User: The target is an FkbM family methyltransferase from Pseudomonadota, possibly just one domain of it. Where does this 68-residue minibinder sit on it?
Target sequence: MWLTEALAATLRPGMVFADVGANLGYFTLLAADLVGSQGRVHAFEPNPPIAGRLRRSVQVNGFAERVSLHECGLSDV
Starting binder sequence: LRIVRRRRRRFRVGDRLVLRLIVEASDGRIHVYQKTLPEEEEREADYYMDILESIAEMLVEEEERARQ

Structure prediction before any mutation:
Amino acid sequence: MWLTEALAATLRPGMVFADVGANLGYFTLLAADLVGSQGRVHAFEPNPPIAGRLRRSVQVNGFAERVSLHECGLSDV
Amino acid sequence: LRIVRRRRRRFRVGDRLVLRLIVEASDGRIHVYQKTLPEEEEREADYYMDILESIAEMLVEEEERARQ
């Protein structure tokens, strides 16, 4: 089973997904599509330039309302 | 809001290790927390699983979105 298919088999509308180490947002955007308008995605990306590009991608794809971007370092949790 | 149930999973997809924490919150919603590691970082898996647990507690029990 490919990673994309594994995620699609797991996420359903209304679920909450957290992409820890979201990078350029491939799984963040896929999850946002899968969980739908009633779901939520939390993306954790501590690298500011990468997080900035992820934020733009989230906005361009129309997912700004369901995706929360967290730029904090993971050791801070 | 509280965590009612949690399940840890670890599985491989190609050359990557997938760490997944599945959480049922007290409002009935399912939360999925995921971190993907390259296979050469497998010895860090327990550390990252602890991070997923901490994020889940932050987002479900204390985070602004989870407040009731």

Reply: The site centres on an exposed strand edge, target V16 to V20, flanked by a helix carrying target L3 and T10 and a patch around target F44 and L74. The binder's third strand pairs with that edge, and its helix covers the patch. All structures and effects here come from computational prediction rather than measurement. Residues are the binder's unless marked as the target's.

User: Taking the starting design as the baseline, how does R16Y/I30N/I51K/I55E stack up on binding?

Reply: It is predicted to fall behind, with no reliable placement on the target. In the baseline, I30 lies against target M15, I51 against target L74, and I55 against target V20, F44 and V77, while R16 has no stable partner. Putting polar or charged groups on those greasy surfaces probably costs hydrophobic contact.

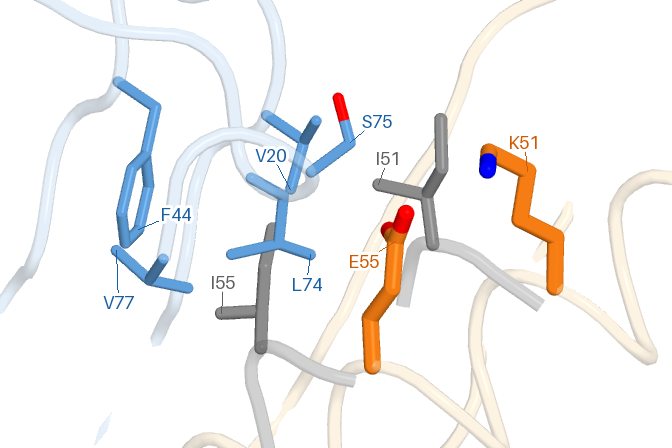
I55E and I51K near target V20, F44, L74 and V77, with old side chains gray, new ones orange and target residues blue. These views use one predicted model apiece and draw its polar contacts as dashes; the text counts only contacts that most of the models share.

User: Should R9E/F11I/Q34I be considered a gain-of-binding design?

Reply: Yes, it gains predicted binding and becomes the baseline. I11 reaches target W2, which F11 did not, while E9 stays out of contact. I34 keeps the glutamine's backbone hydrogen bonds to target A18 and V20, and plausibly suits neighbouring target F17 better, being hydrophobic and strand-friendly. Elsewhere, E63 gains a salt bridge to target R40, while V13 leaves target L3 and R20 loses its hydrogen bond to target T10. No single mutation can take the credit.

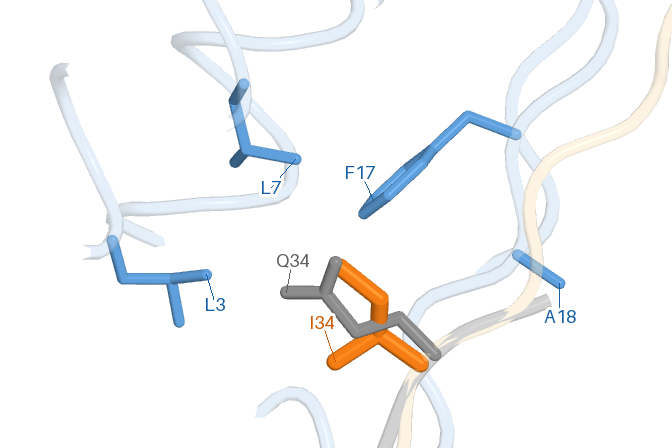
Q34I beside target L3, L7, F17 and A18.

User: Does V13Q/R29K/I34V/I55V favour binding or disfavour it?

Reply: The prediction strongly disfavours it and gives no dependable complex. V13 had touched target W2, and R29 had hydrogen-bonded to the backbone of target G14 and Q38. Glutamine is more polar than valine, lysine has fewer bonding options than arginine, and both isoleucines shrink, so several losses may add up.

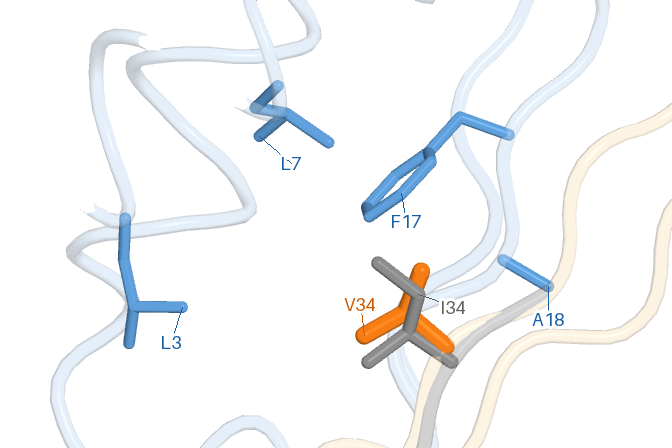
I34V with target L3, L7, F17 and A18.

User: Does K35A/I51V/E63R hurt binding?

Reply: Yes, badly in the prediction, which leaves the binder's position uncertain. The shorter side chains may lose the contacts of K35 with target V20 and I51 with target L74. E63R also puts a positive charge where glutamate paired with target R40 and hydrogen-bonded to target H42.

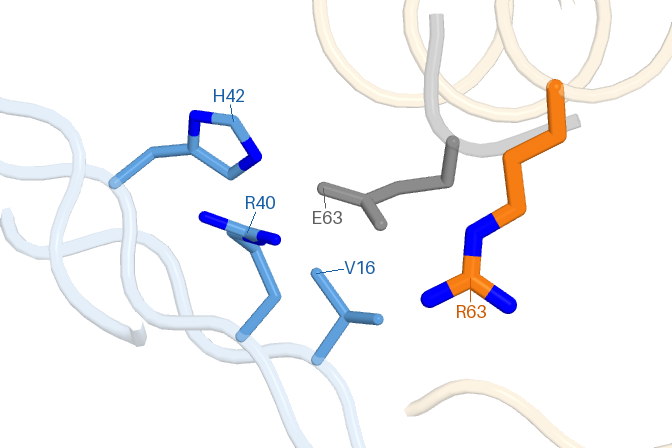
E63R near target V16, R40 and H42.

User: How does I30M/I51L/E63A compare with the baseline?

Reply: It is predicted to trail far behind, without a credible docking arrangement. Alanine cannot keep the salt bridge to target R40. The other mutations stay hydrophobic but change the shapes facing target M15 and L74, and methionine gives up the beta branching that suits a strand. The cause could lie with any of them.

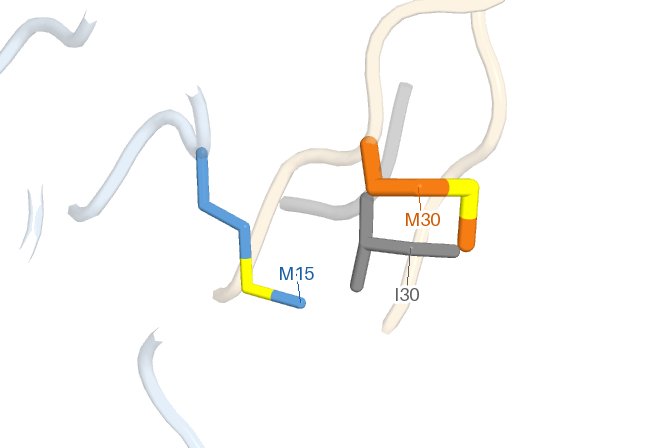
I30M next to target M15.

User: Is Y33V/I55V/E57R a gain-of-binding design?

Reply: Yes, the predicted gain is large, making this the baseline. V33 keeps the tyrosine's contact with target A18, V55 touches target F44 and V77 instead of V20 and F44, and position 57 remains off the interface. R20 regains target T10 and I34 reaches target D19, although L59 leaves target F44 and the E63 salt bridge disappears. Smaller side chains may let the binder seat better. I55V was also in an earlier losing design, so its companions matter.

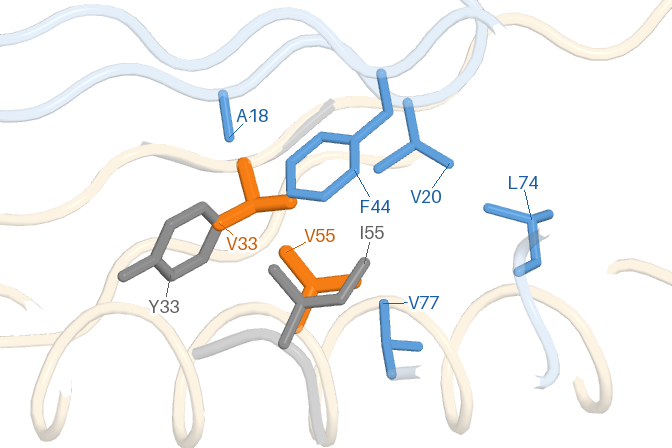
I55V and Y33V with target A18, V20, F44, L74 and V77.

User: Does V18L/E24R/H31Y/E63A favour binding?

Reply: It does in the prediction, and this design becomes the baseline. L18 still meets target L3 and Y31 still meets target V16, perhaps covering those hydrophobic partners more fully. Position 24 makes no stable contact either way. E63 was by now only grazing target V16, so alanine probably sacrifices little. The contacts do not clearly explain the gain.

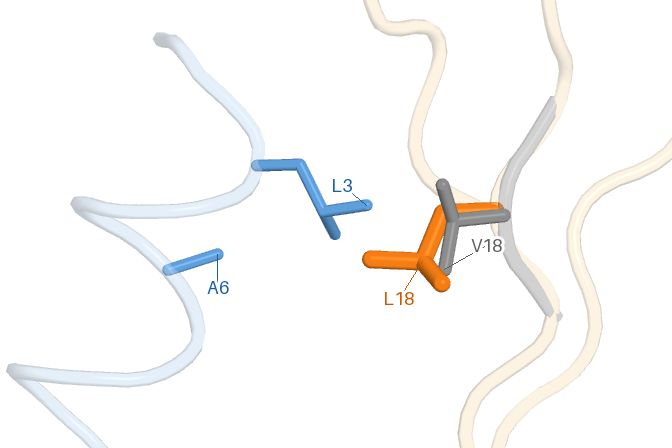
V18L beside target L3 and A6.

User: Does R20M/I30R/V33Y hurt binding?

Reply: Yes, predicted binding drops sharply, and no trustworthy complex emerges. Methionine cannot make R20's hydrogen bonds to target T10 and the backbone of target A6. I30R brings charge next to target M15, and V33Y restores a bulky ring over target A18, undoing part of an earlier gain.

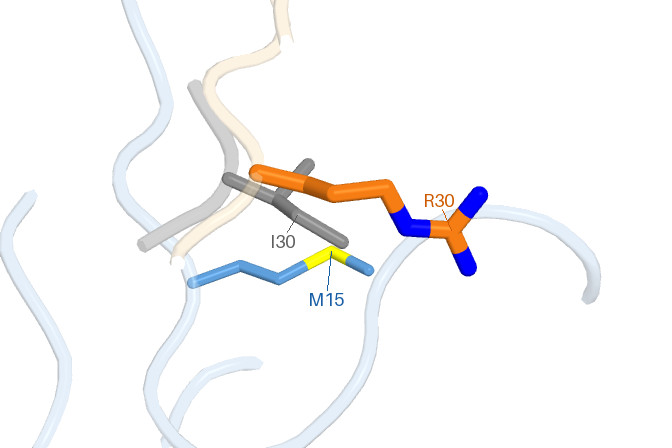
I30R next to target M15.

User: Where does R20V/V33L/K35E stand against the baseline?

Reply: Behind it, by the prediction. V20 on the binder loses the arginine's hold on the target helix, while L33 and E35 retain target A18 and V20, respectively. I11 picks up target W2, but V13 loses target L3, V32 loses target T10 and I34 loses target D19. A looser fit, particularly along the helix, may be responsible.

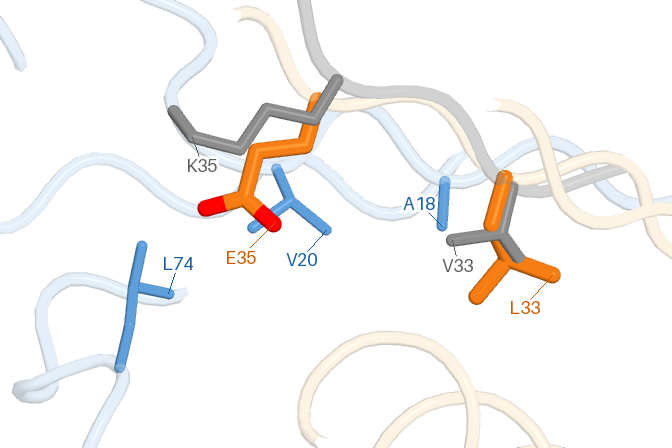
K35E and V33L near target A18, V20 and L74.

User: Should R20W/I34V/L59F count as gaining binding?

Reply: No, it suffers a large predicted loss. W20 trades hydrogen bonds for contact with target L3, A6, L7 and T10, and F59 spreads from target H42 onto A18 and F44. Yet V34 loses target D19, and V13, V32 and M58 lose target L3, T10 and F44, respectively. The big rings may prop the surfaces apart despite making contacts of their own.

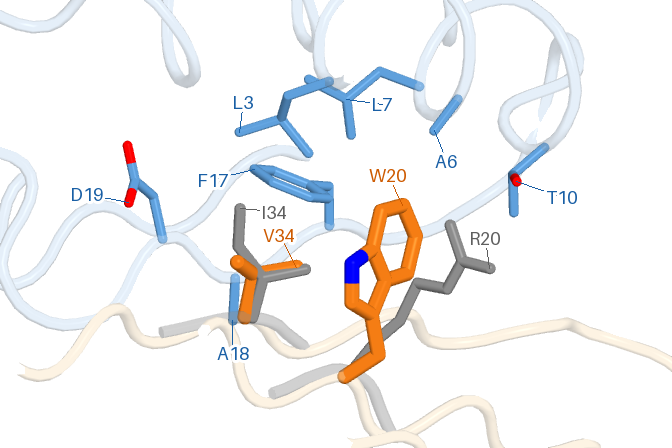
I34V and R20W with target L3, A6, L7, T10, F17 and D19.

User: Is binding favoured or disfavoured by I22T/Y31F/I34T?

Reply: Disfavoured, in the prediction. T22 loses a marginal contact with target T10, and F31 stays on target V16 while R29 slips off it. T34 preserves the backbone pairing and contact with target F17 but loses target D19. Threonine's smaller, more polar side chain probably suits that aromatic neighbour less well.

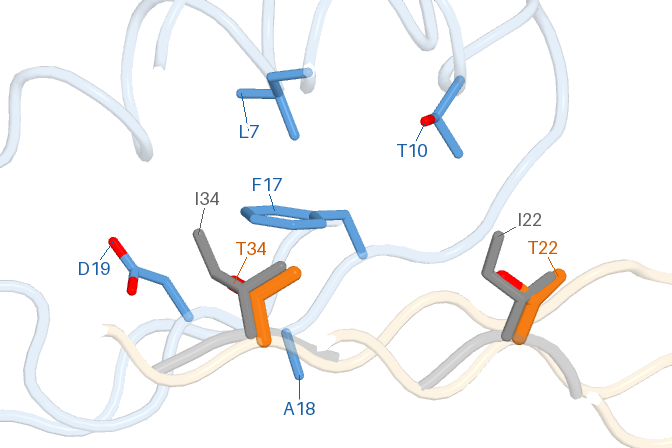
I34T and I22T near target L7, T10, F17 and D19.

User: Does I22M/V32I/V33K harm binding?

Reply: Yes, the predicted harm is severe, with no well-defined binding mode. I22 only brushed target T10, but V32 nestles among target T10, L11 and F17 while its backbone pairs with target V16 and A18. An extra carbon might crowd that spot, and K33 brings a long, charged chain over nonpolar target A18.

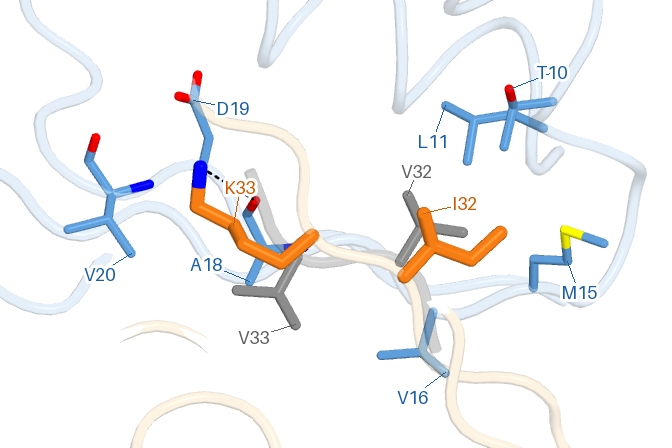
V32I and V33K with target T10, L11, V16 and A18.

User: How does R20A/Y31E/M58L stack up against the baseline?

Reply: It is predicted to fall far behind. Alanine at 20 no longer reaches the target helix, and V32 loses target T10 too. E31 still touches target V16 but offers it a carboxylate in place of a ring, and L58 meets target V77 instead of F44. Poorer coverage of these surfaces is a plausible cause.

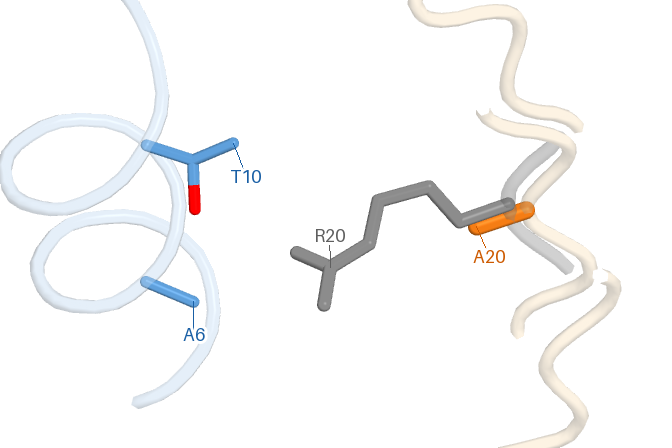
R20A near target A6 and T10.

User: Is I30R/V33Y/I34S a gain in binding?

Reply: No, it loses heavily in the prediction and finds no convincing position. All the mutations replace beta-branched residues in the pairing strand, and serine offers little to target F17. I30R and V33Y also appeared together in an earlier large loss, which casts suspicion on the pair without separating them.

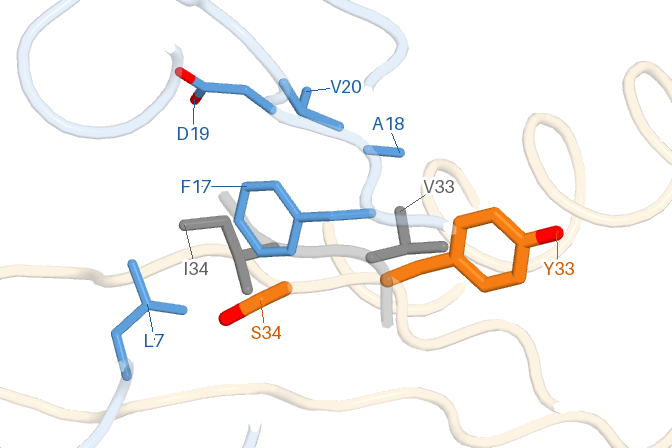
I34S and V33Y beside target F17, A18, D19 and V20.

User: Does V32I/I51F/L59W favour binding or disfavour it?

Reply: It is strongly disfavoured, and the predicted placement is unreliable. Every side chain grows: position 32 against target L11 and F17, 51 against target L74, and 59 against target H42. They all stay hydrophobic, so crowding is a reasonable inference.

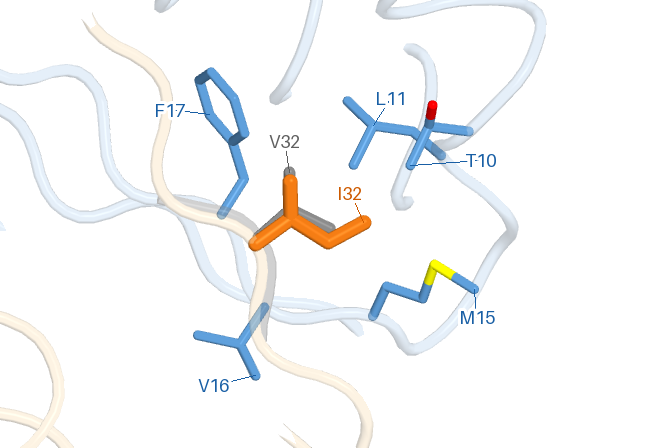
V32I among target T10, L11, V16 and F17.

User: Does Y31F/V32P/L52E hurt binding?

Reply: Yes, greatly according to the prediction, which cannot settle on a complex. Proline lacks the backbone NH that V32 uses in strand pairing, and E52 puts charge where leucine met target V20. Either seems more disruptive than removing Y31's hydroxyl near target V16.

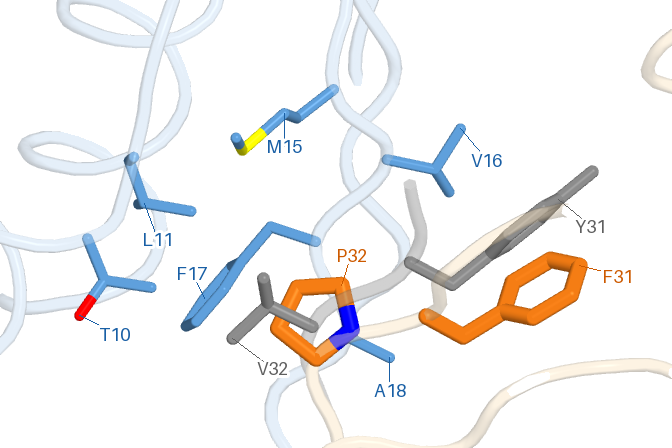
V32P and Y31F laid onto the baseline's pose, with target L11, V16, F17 and A18.

User: How does V4L/R20M/E39A measure up to the baseline?

Reply: Predicted binding is roughly level, so the baseline stays. Positions 4 and 39 have no stable target contacts before or after. M20 replaces the arginine's hydrogen bonds with nonpolar contact at target T10, which I22 now also touches firmly. Those bonds thus seem replaceable by a long, flexible side chain, and the earlier loss involving R20M more likely reflects I30R/V33Y.

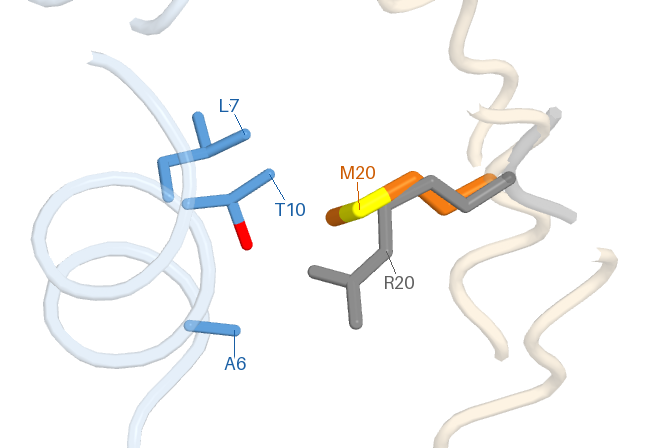
R20M beside target A6, L7 and T10.

User: Should R29E/V32F/L59M be considered a gain-of-binding design?

Reply: No, predicted binding falls steeply, and the binder has no assured placement. Phenylalanine may be too large for valine's niche by target L11 and F17. R29E also reverses a charge beside target V16, and L59M reshapes the contact with target H42, so the blame cannot be assigned.

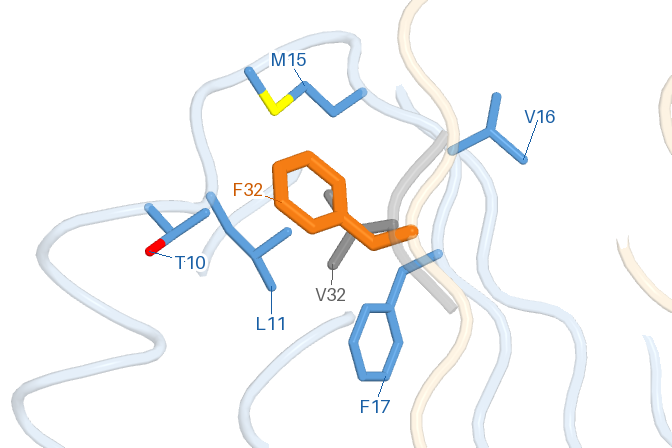
V32F among target T10, L11, V16 and F17.

User: Which design is best overall?

Reply: The one combining R9E/F11I/Q34I, Y33V/I55V/E57R and V18L/E24R/H31Y/E63A. Its predicted binding is far better than the starting design's, and its interface is modelled with confidence.
Final binder sequence: LRIVRRRRERIRVGDRLLLRLIVRASDGRIYVVIKTLPEEEEREADYYMDILESVARMLVEEAERARQ

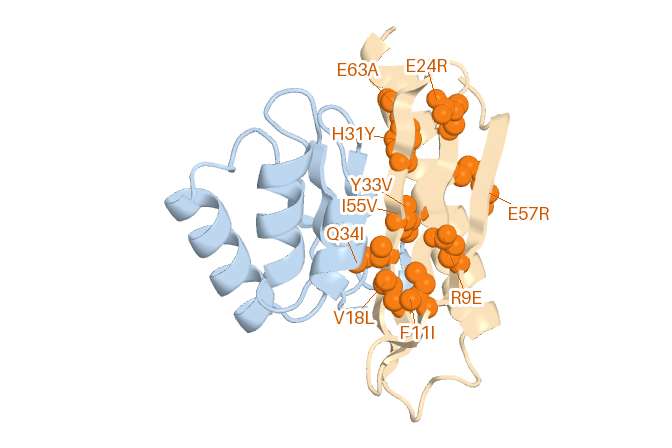
The final complex, with the target pale blue, the binder pale orange and side chains that differ from the start as orange spheres.

User: What does this target want from a binder?

Reply: The predictions favour a strand whose backbone pairs with target V16, A18 and V20 through I30, V32 and I34. Compact, beta-branched hydrophobic residues suit this stretch: isoleucine against target M15 and F17, and valine at 32 and 33, with tyrosine at 31 covering target V16.

On one flank, they favour hydrophobic V13 and L18 at target L3, and a long, flexible arginine or methionine at 20 reaching target T10. On the other, they favour moderate hydrophobic side chains on the binder's helix: I51 with Y48 at target L74, L52 at target V20, V55 and M58 at target F44, and L59 at target H42. The salt bridge to target R40 appears dispensable.

The predictions argue against charges on these hydrophobic contacts, proline or extra bulk at 32, large rings at 20 or 59, and short side chains at 20 or 34. Since the mutations always come in groups, each of these preferences is an inference.